Q: The target is a bacterial YbhB/YbcL family Raf kinase inhibitor-like protein, with this sequence: MKSKLNSIVFALLAVIATGASQVSAQGFQLPNMQVTSNAFPDGSIIPIKYTSHGDNIQPNFTITGAPDETVGYAIIFHDIEVALGGGTGDVTHWIAWDIPSANIPEGSLPEGSVEGNNIAGQASFMGSGAPFADRFHHYVFEFYALSEKIGLPEGSSRDELEAALQGKVIAKAAYVGRYANAQ

The starting minibinder is: MRRSYFENLEDQIRYFYDMLKSFFKKQAKKALEKGGDAEEVLALTRKSFLKAVKRVMKLIRRR

The predicted pose of the binder on its target:
Amino acid sequence: MKSKLNSIVFALLAVIATGASQVSAQGFQLPNMQVTSNAFPDGSIIPIKYTSHGDNIQPNFTITGAPDETVGYAIIFHDIEVALGGGTGDVTHWIAWDIPSANIPEGSLPEGSVEGNNIAGQASFMGSGAPFADRFHHYVFEFYALSEKIGLPEGSSRDELEAALQGKVIAKAAYVGRYANAQ
Amino acid sequence: MRRSYFENLEDQIRYFYDMLKSFFKKQAKKALEKGGDAEEVLALTRKSFLKAVKRVMKLIRRR
């Protein structure tokens, strides 16, 4: 009995080890990817230039530390401090994918990038726009390094992007700005 | 103080109306600065704004 059990245990361990050697680089623990910007420090107040109450200009970003196999980037920019419909939904200000460069210039995306719909149904950047001067809202830029292209057409929804991201994310980072309408 | 469902809905409508108005005014201004025809730009802006309002109304009425 012990010899049969030992043989089964060794065979199982060999299968697990073989399967483990074939595990994707997409693990639960992700590499240290970082995002910087000349527009404003991470966690700080967003200058009016980058808001819907100012010039509605997309900030610049520089991404560092993404894995070498990265083929592109995706962004989800949203105001997490609203309860859309009284629930867990929030306000989507900008989504983009298949961004081919880690350097995102101010005011535009690198050629080849694709934009999806913001809350207004426009495939473009919508700057922070808290209409009440009651408190600062936290606006989160989520950055994703991609192992393969998303391939969704322009004007696709955030739900479609989030579904397409499954299994393709090999690094993540956030960049946060705060904004309150001063009037 | 707890607010009623209709007062919360009204707050959301006001929030999005102000935000959408500011956004589409900027979009129209940019189109005019790029040499867009004023009548065409304003018509498209009005159409896009109303479409966005309808979209948002469907989202805020969900429970």

A: All structures and effects on binding here are computed predictions, not measurements.

Q: In the binder's first helix, Phe16 rests on target Leu84 and Val91, and Phe24 on target Ala120 and Gln122. How would F16R+F24L change the interaction?

A: It would weaken it greatly, by prediction, and no reliable pose emerges. Putting a charge against nonpolar residues and removing a ring could both hurt, but this round cannot separate them.

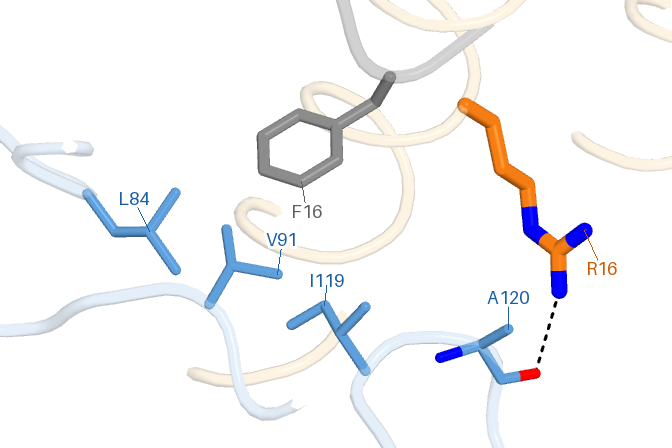
F16R near target Leu84, Val91, Ile119 and Ala120, with the old side chain gray, the new one orange and target residues blue. Only one of the repeated predictions is pictured each time, with dashes for its possible hydrogen bonds; a bond that most other predictions lack is treated as absent in the text.

Q: Binder Asp11, in the first helix, only grazes target Phe132. I claim D11M makes a better binder. Agree or disagree?

A: Disagree; it's predicted to be about equal, so the starting design stays. Met11 finds no lasting contact, and binder Arg14 and Tyr15 lose some of theirs. The position seems too peripheral to help.

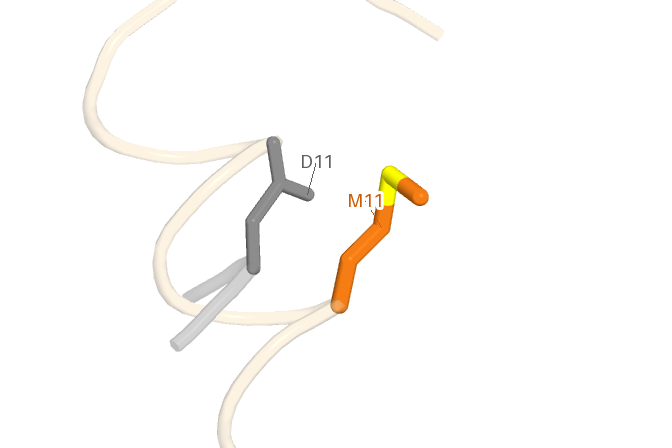
D11M, with no target residue close enough to draw.

Q: True or false: F24L alone, replacing the ring against target Ala120 and Gln122, would cost some binding.

A: True, predicted binding is lost, again with no dependable pose. Leucine probably cannot cover that patch as the ring does. The loss is smaller than with both mutations, suggesting that F16R also hurts.

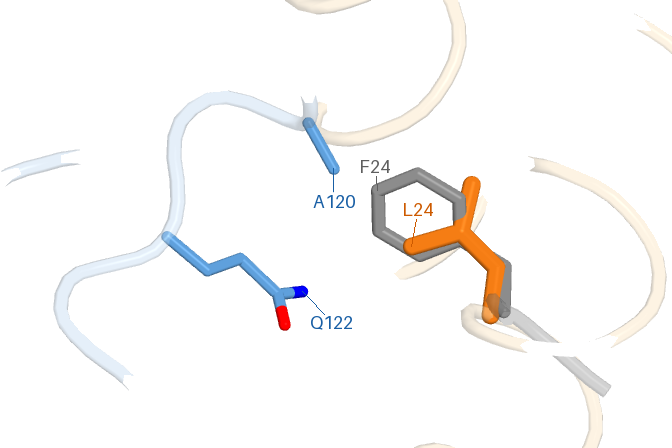
F24L beside target Ala120 and Gln122.

Q: Binder Ser22, in the first helix, brushes target Ser52 and His53. Should I expect S22A to leave binding intact, or change it?

A: Expect a change for the better; this becomes the best design so far. Ala22 makes the same light contact, while binder Tyr15 gains target Ala130. The contacts explain little, but alanine may steady the helix.

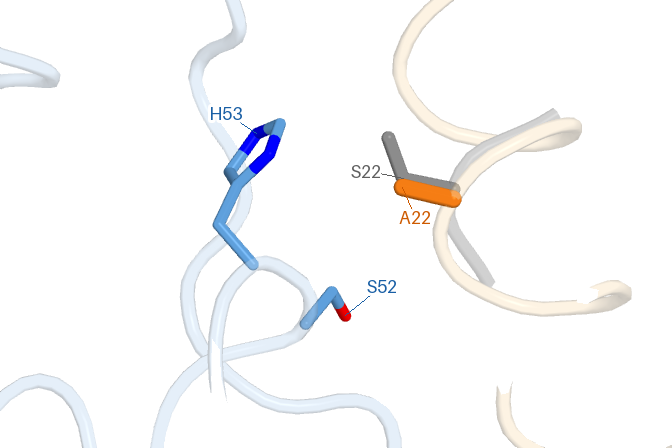
S22A beside target Ser52 and His53.

Q: Binder Phe23, also in the first helix, now lies against target Asn56, Ala120, Gln122 and Met126. How would F23H change the interaction?

A: It likely wouldn't change it, according to the prediction, and Phe23 stays. His23 keeps Met126 and hydrogen-bonds to Gln122, but leaves Asn56 and Ala120. A flat ring with a new polar bond apparently substitutes adequately.

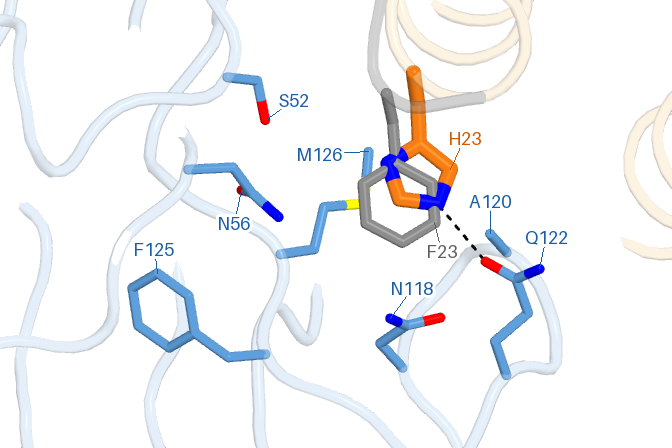
F23H among target Asn56, Ala120, Gln122 and Met126.

Q: Binder Met19, a helical turn earlier, touches target Met126 and Gly129. My claim is that M19E beats the best design so far. Do you agree?

A: I disagree; it's predicted to bind worse and is dropped. Glu19 keeps both contacts and adds a hydrogen bond to the backbone of Gly129. That probably doesn't repay stripping water from a charge beside nonpolar Met126.

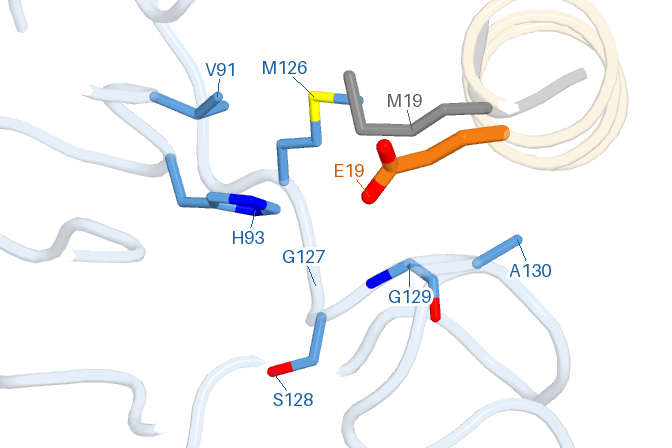
M19E near target Val91, His93, Met126 and Gly129.

Q: True or false: F23L, replacing the binder ring that touches target Asn56, Ala120, Gln122 and Met126, would cost binding.

A: True, computed binding falls, so Phe23 remains. Leu23 keeps only Gln122 and Met126, and the pose shifts, pulling binder Gln12, Phe16 and Asp18 off target Gly85, Leu84 and Pro131, respectively. Since histidine is tolerated, ring shape seems more important than greasiness.

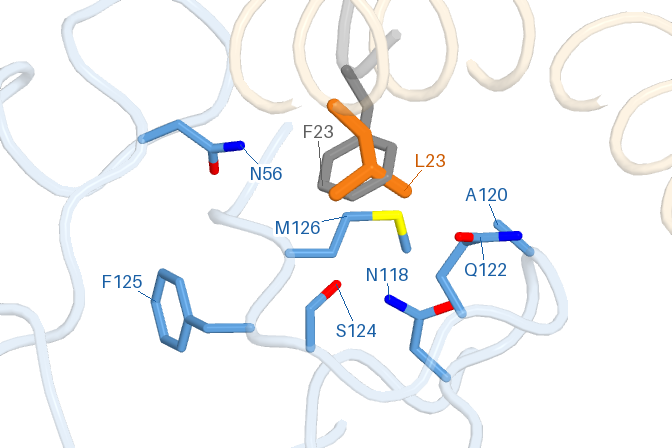
F23L among target Asn56, Ala120, Gln122 and Met126.

Q: Binder Lys26, in the first helix, hydrogen-bonds to the backbone of target Gly54 and forms a salt bridge with Asp55. Would K26N leave binding intact, or change it?

A: It changes predicted binding for the better and is carried forward. Asn26 gives up the salt bridge, but hydrogen-bonds to the backbones of target Ser52 and Gly54 and nestles against Asp55 and Asn56. A short amide probably fits this loop better than a long, flexible lysine.

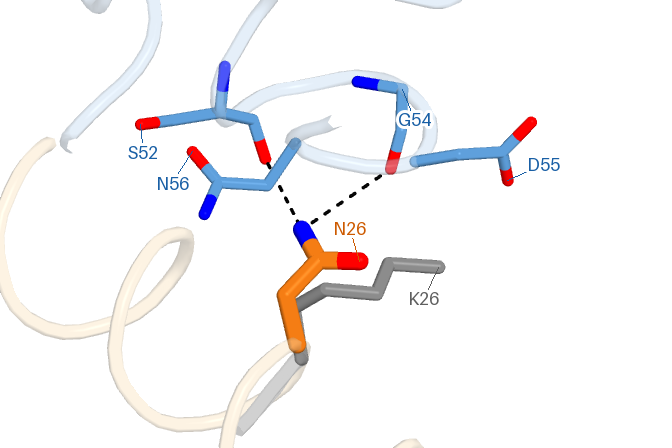
K26N against target Ser52, Gly54, Asp55 and Asn56.

Q: In the binder's second helix, Ala52 sits against target Ala120. How would A52F change the interaction?

A: It would weaken it sharply in the model, so Ala52 stays. Phe52 only skims target Leu84 and Ile119, while binder Phe23 loses Gln122 and binder Arg55 loses Gly121. The ring is probably too bulky for this close approach.

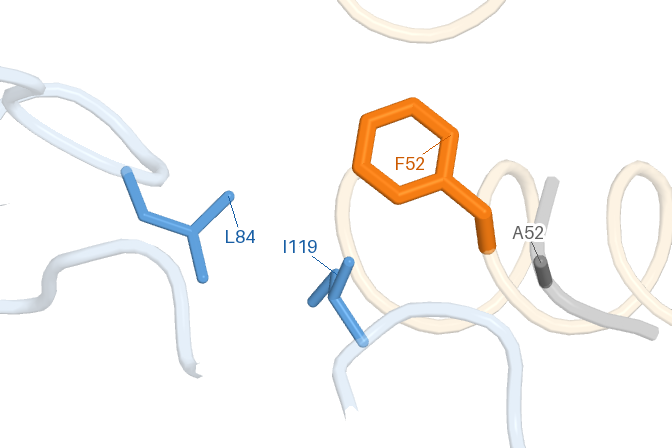
A52F near target Leu84 and Ile119, with the old binder laid onto the new pose.

Q: Binder Gln12, in the first helix, hydrogen-bonds to the backbone of target Gly85, and the binder's terminal Arg63 touches Gly85 and Gly86. I claim Q12R+R63A improves binding. Agree or disagree?

A: Disagree; the prediction is about equal, and neither mutation is kept. Arg12 has no stable partner, and Ala63 hardly reaches Gly86. The original contacts look dispensable, though the mutations could offset each other.

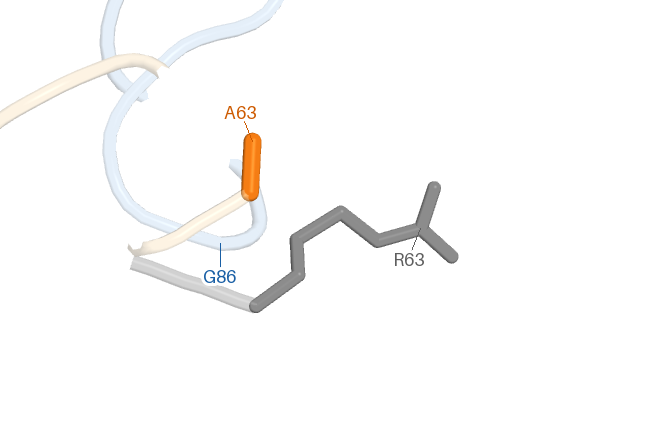
R63A near target Gly86, with the old binder laid onto the new pose.

Q: Binder Leu20, in the first helix, touches target Ala120. True or false: L20F would cost some binding.

A: False; it gains predicted binding and becomes the best design so far. Phe20 spans target Ile119, Ala120 and Met126. Binder Phe16 also gains Ile119, although binder Tyr15 loses Phe132. The larger ring likely fills spare room over this nonpolar patch.

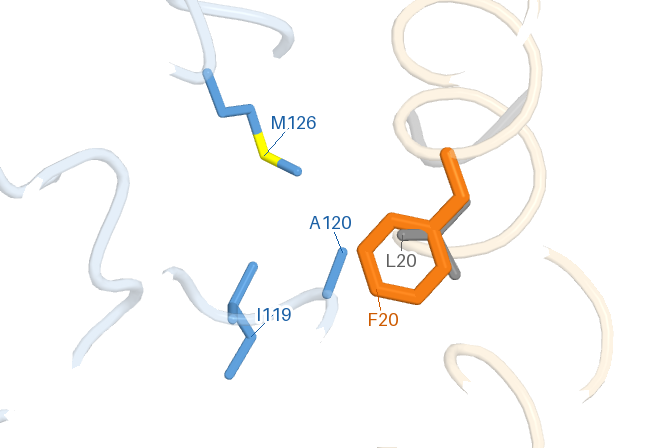
L20F against target Ile119, Ala120 and Met126.

Q: Binder Arg55, in the second helix, hydrogen-bonds to the backbone of target Ile119 and leans on Gly121. Should I expect R55N to preserve binding, or change it?

A: Expect it to stay about intact, and Arg55 is retained. Asn55 makes no consistent contact, and binder Phe16 loses Ile119. The arginine's hydrogen bond apparently adds little, perhaps because water competes for it.

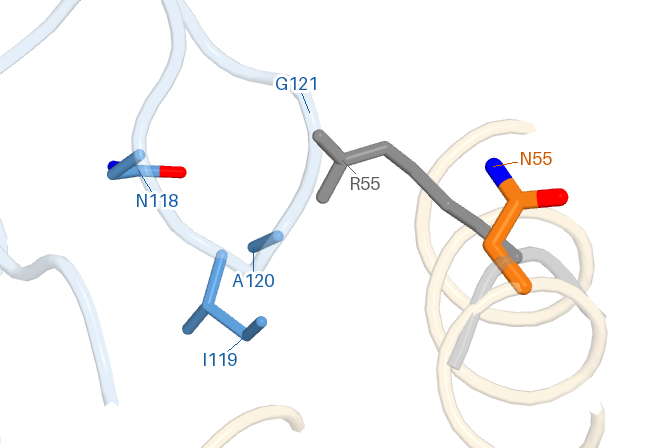
R55N near target Asn118, Ile119, Ala120 and Gly121.

Q: Binder Phe23 now contacts target Asn56, Gln122 and Met126. How would F23S change the interaction?

A: It would weaken predicted binding greatly and is dropped. Ser23 hydrogen-bonds to target Asn118 and still touches Met126, but binder Tyr15 loses Asp79 and Val82, and binder Phe16 loses Leu84. As with leucine, removing the ring seems to unsettle distant contacts.

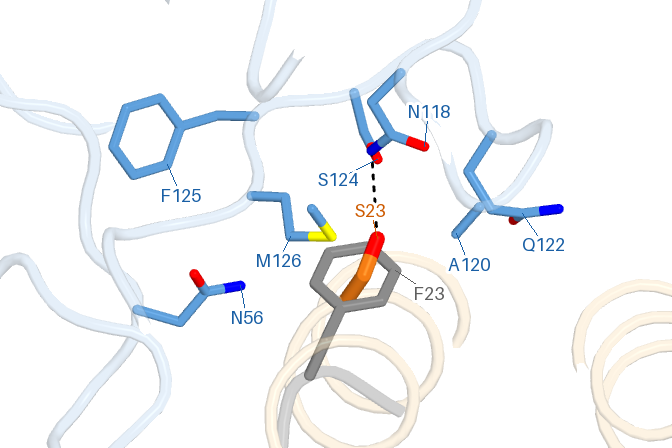
F23S among target Asn56, Asn118, Gln122 and Met126.

Q: Binder Lys30, late in the first helix, hydrogen-bonds to the backbones of target Asp55 and Asn56. I claim K30Y binds better than the best design so far. Agree or disagree?

A: Disagree; it's predicted to bind far worse, with no trustworthy pose, so Lys30 stays. A stiff tyrosine presumably cannot replace the flexible amine that reaches this loop's backbone.

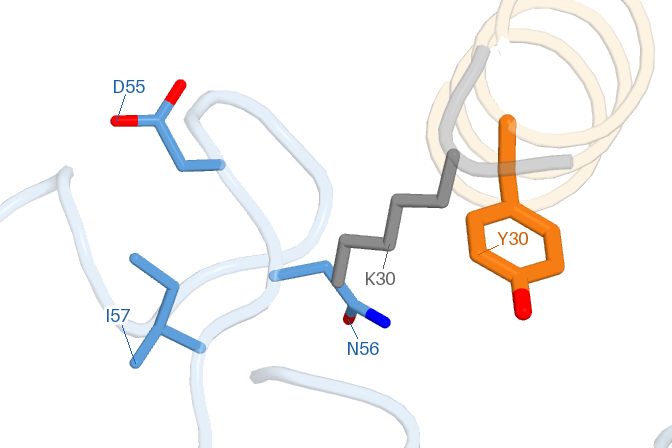
K30Y near target Asp55, Asn56 and Ile57.

Q: Binder Met19 touches target Met126 and Gly129, while binder Ser48, in the second helix, grazes target Gln122. True or false: M19L+S48K would cost binding.

A: False; computed binding improves, and both mutations are kept. Leu19 sits against target His93 and Met126, while Lys48 still only grazes Gln122. Leucine may fit more snugly, but neither mutation is tested alone, so the credit cannot be assigned.

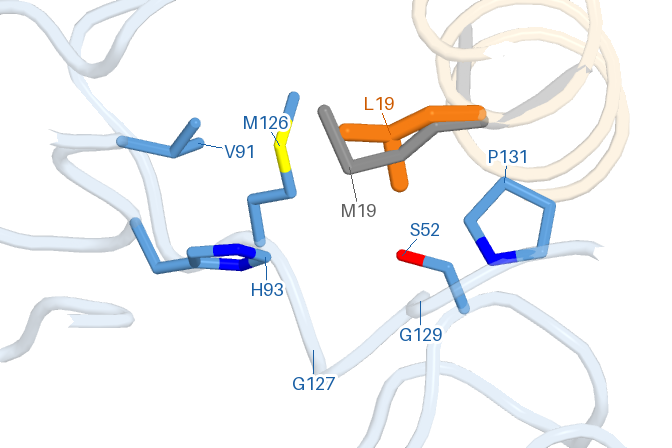
M19L near target His93, Met126 and Gly129.

Q: Binder Arg63 now makes only glancing contact with target Gly85. Would R63Q leave binding intact, or change it?

A: It leaves predicted binding about intact and isn't adopted. Gln63 settles against target Leu84 and Gly85, but a chain end may be too mobile for that to matter.

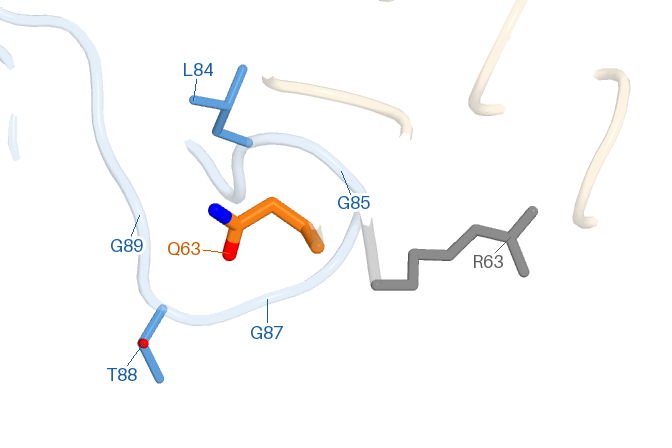
R63Q near target Leu84 and Gly85.

Q: Which design is best overall?

A: The one carrying M19L+L20F+S22A+K26N+S48K, predicted with a confident interface to bind far better than the start: MRRSYFENLEDQIRYFYDLFKAFFKNQAKKALEKGGDAEEVLALTRKKFLKAVKRVMKLIRRR

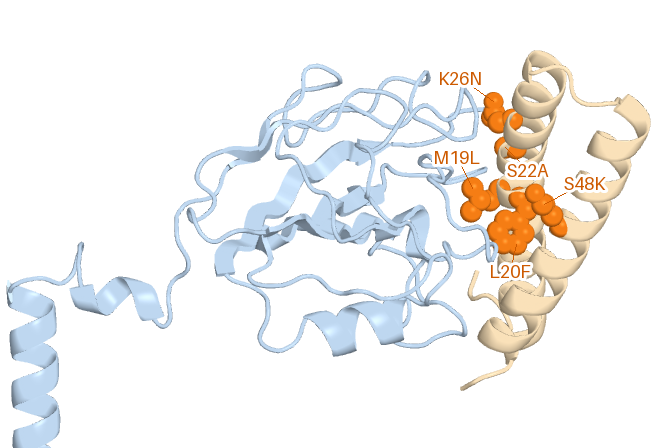
The final complex, with the target pale blue, the binder pale orange and side chains that differ from the start as orange spheres.

Q: What does this target want from a binder?

A: The predictions favor a first helix that lays rings across the target's loops. Binder Phe20 covers target Ile119, Ala120 and Met126, Phe24 meets Ala120 and Gln122, and Phe16 reaches Leu84, Val91 and Ile119. Binder position 23 suits a flat ring, phenylalanine or histidine, and position 19 a nonpolar side chain.

Along the target loop from Ser52 to Asn56, they favor alanine at binder position 22, with Asn26 and Lys30 hydrogen-bonding to the backbone. Binder position 52 is best kept small, while 11, 55, 63 and probably 12 are more forgiving.

They disfavor charge at binder position 19 and probably 16, leucine at 23 or 24, serine at 23, and bulky rings at 30 or 52. A new hydrogen bond is not predicted to make up for burying a charge or removing a well-seated ring.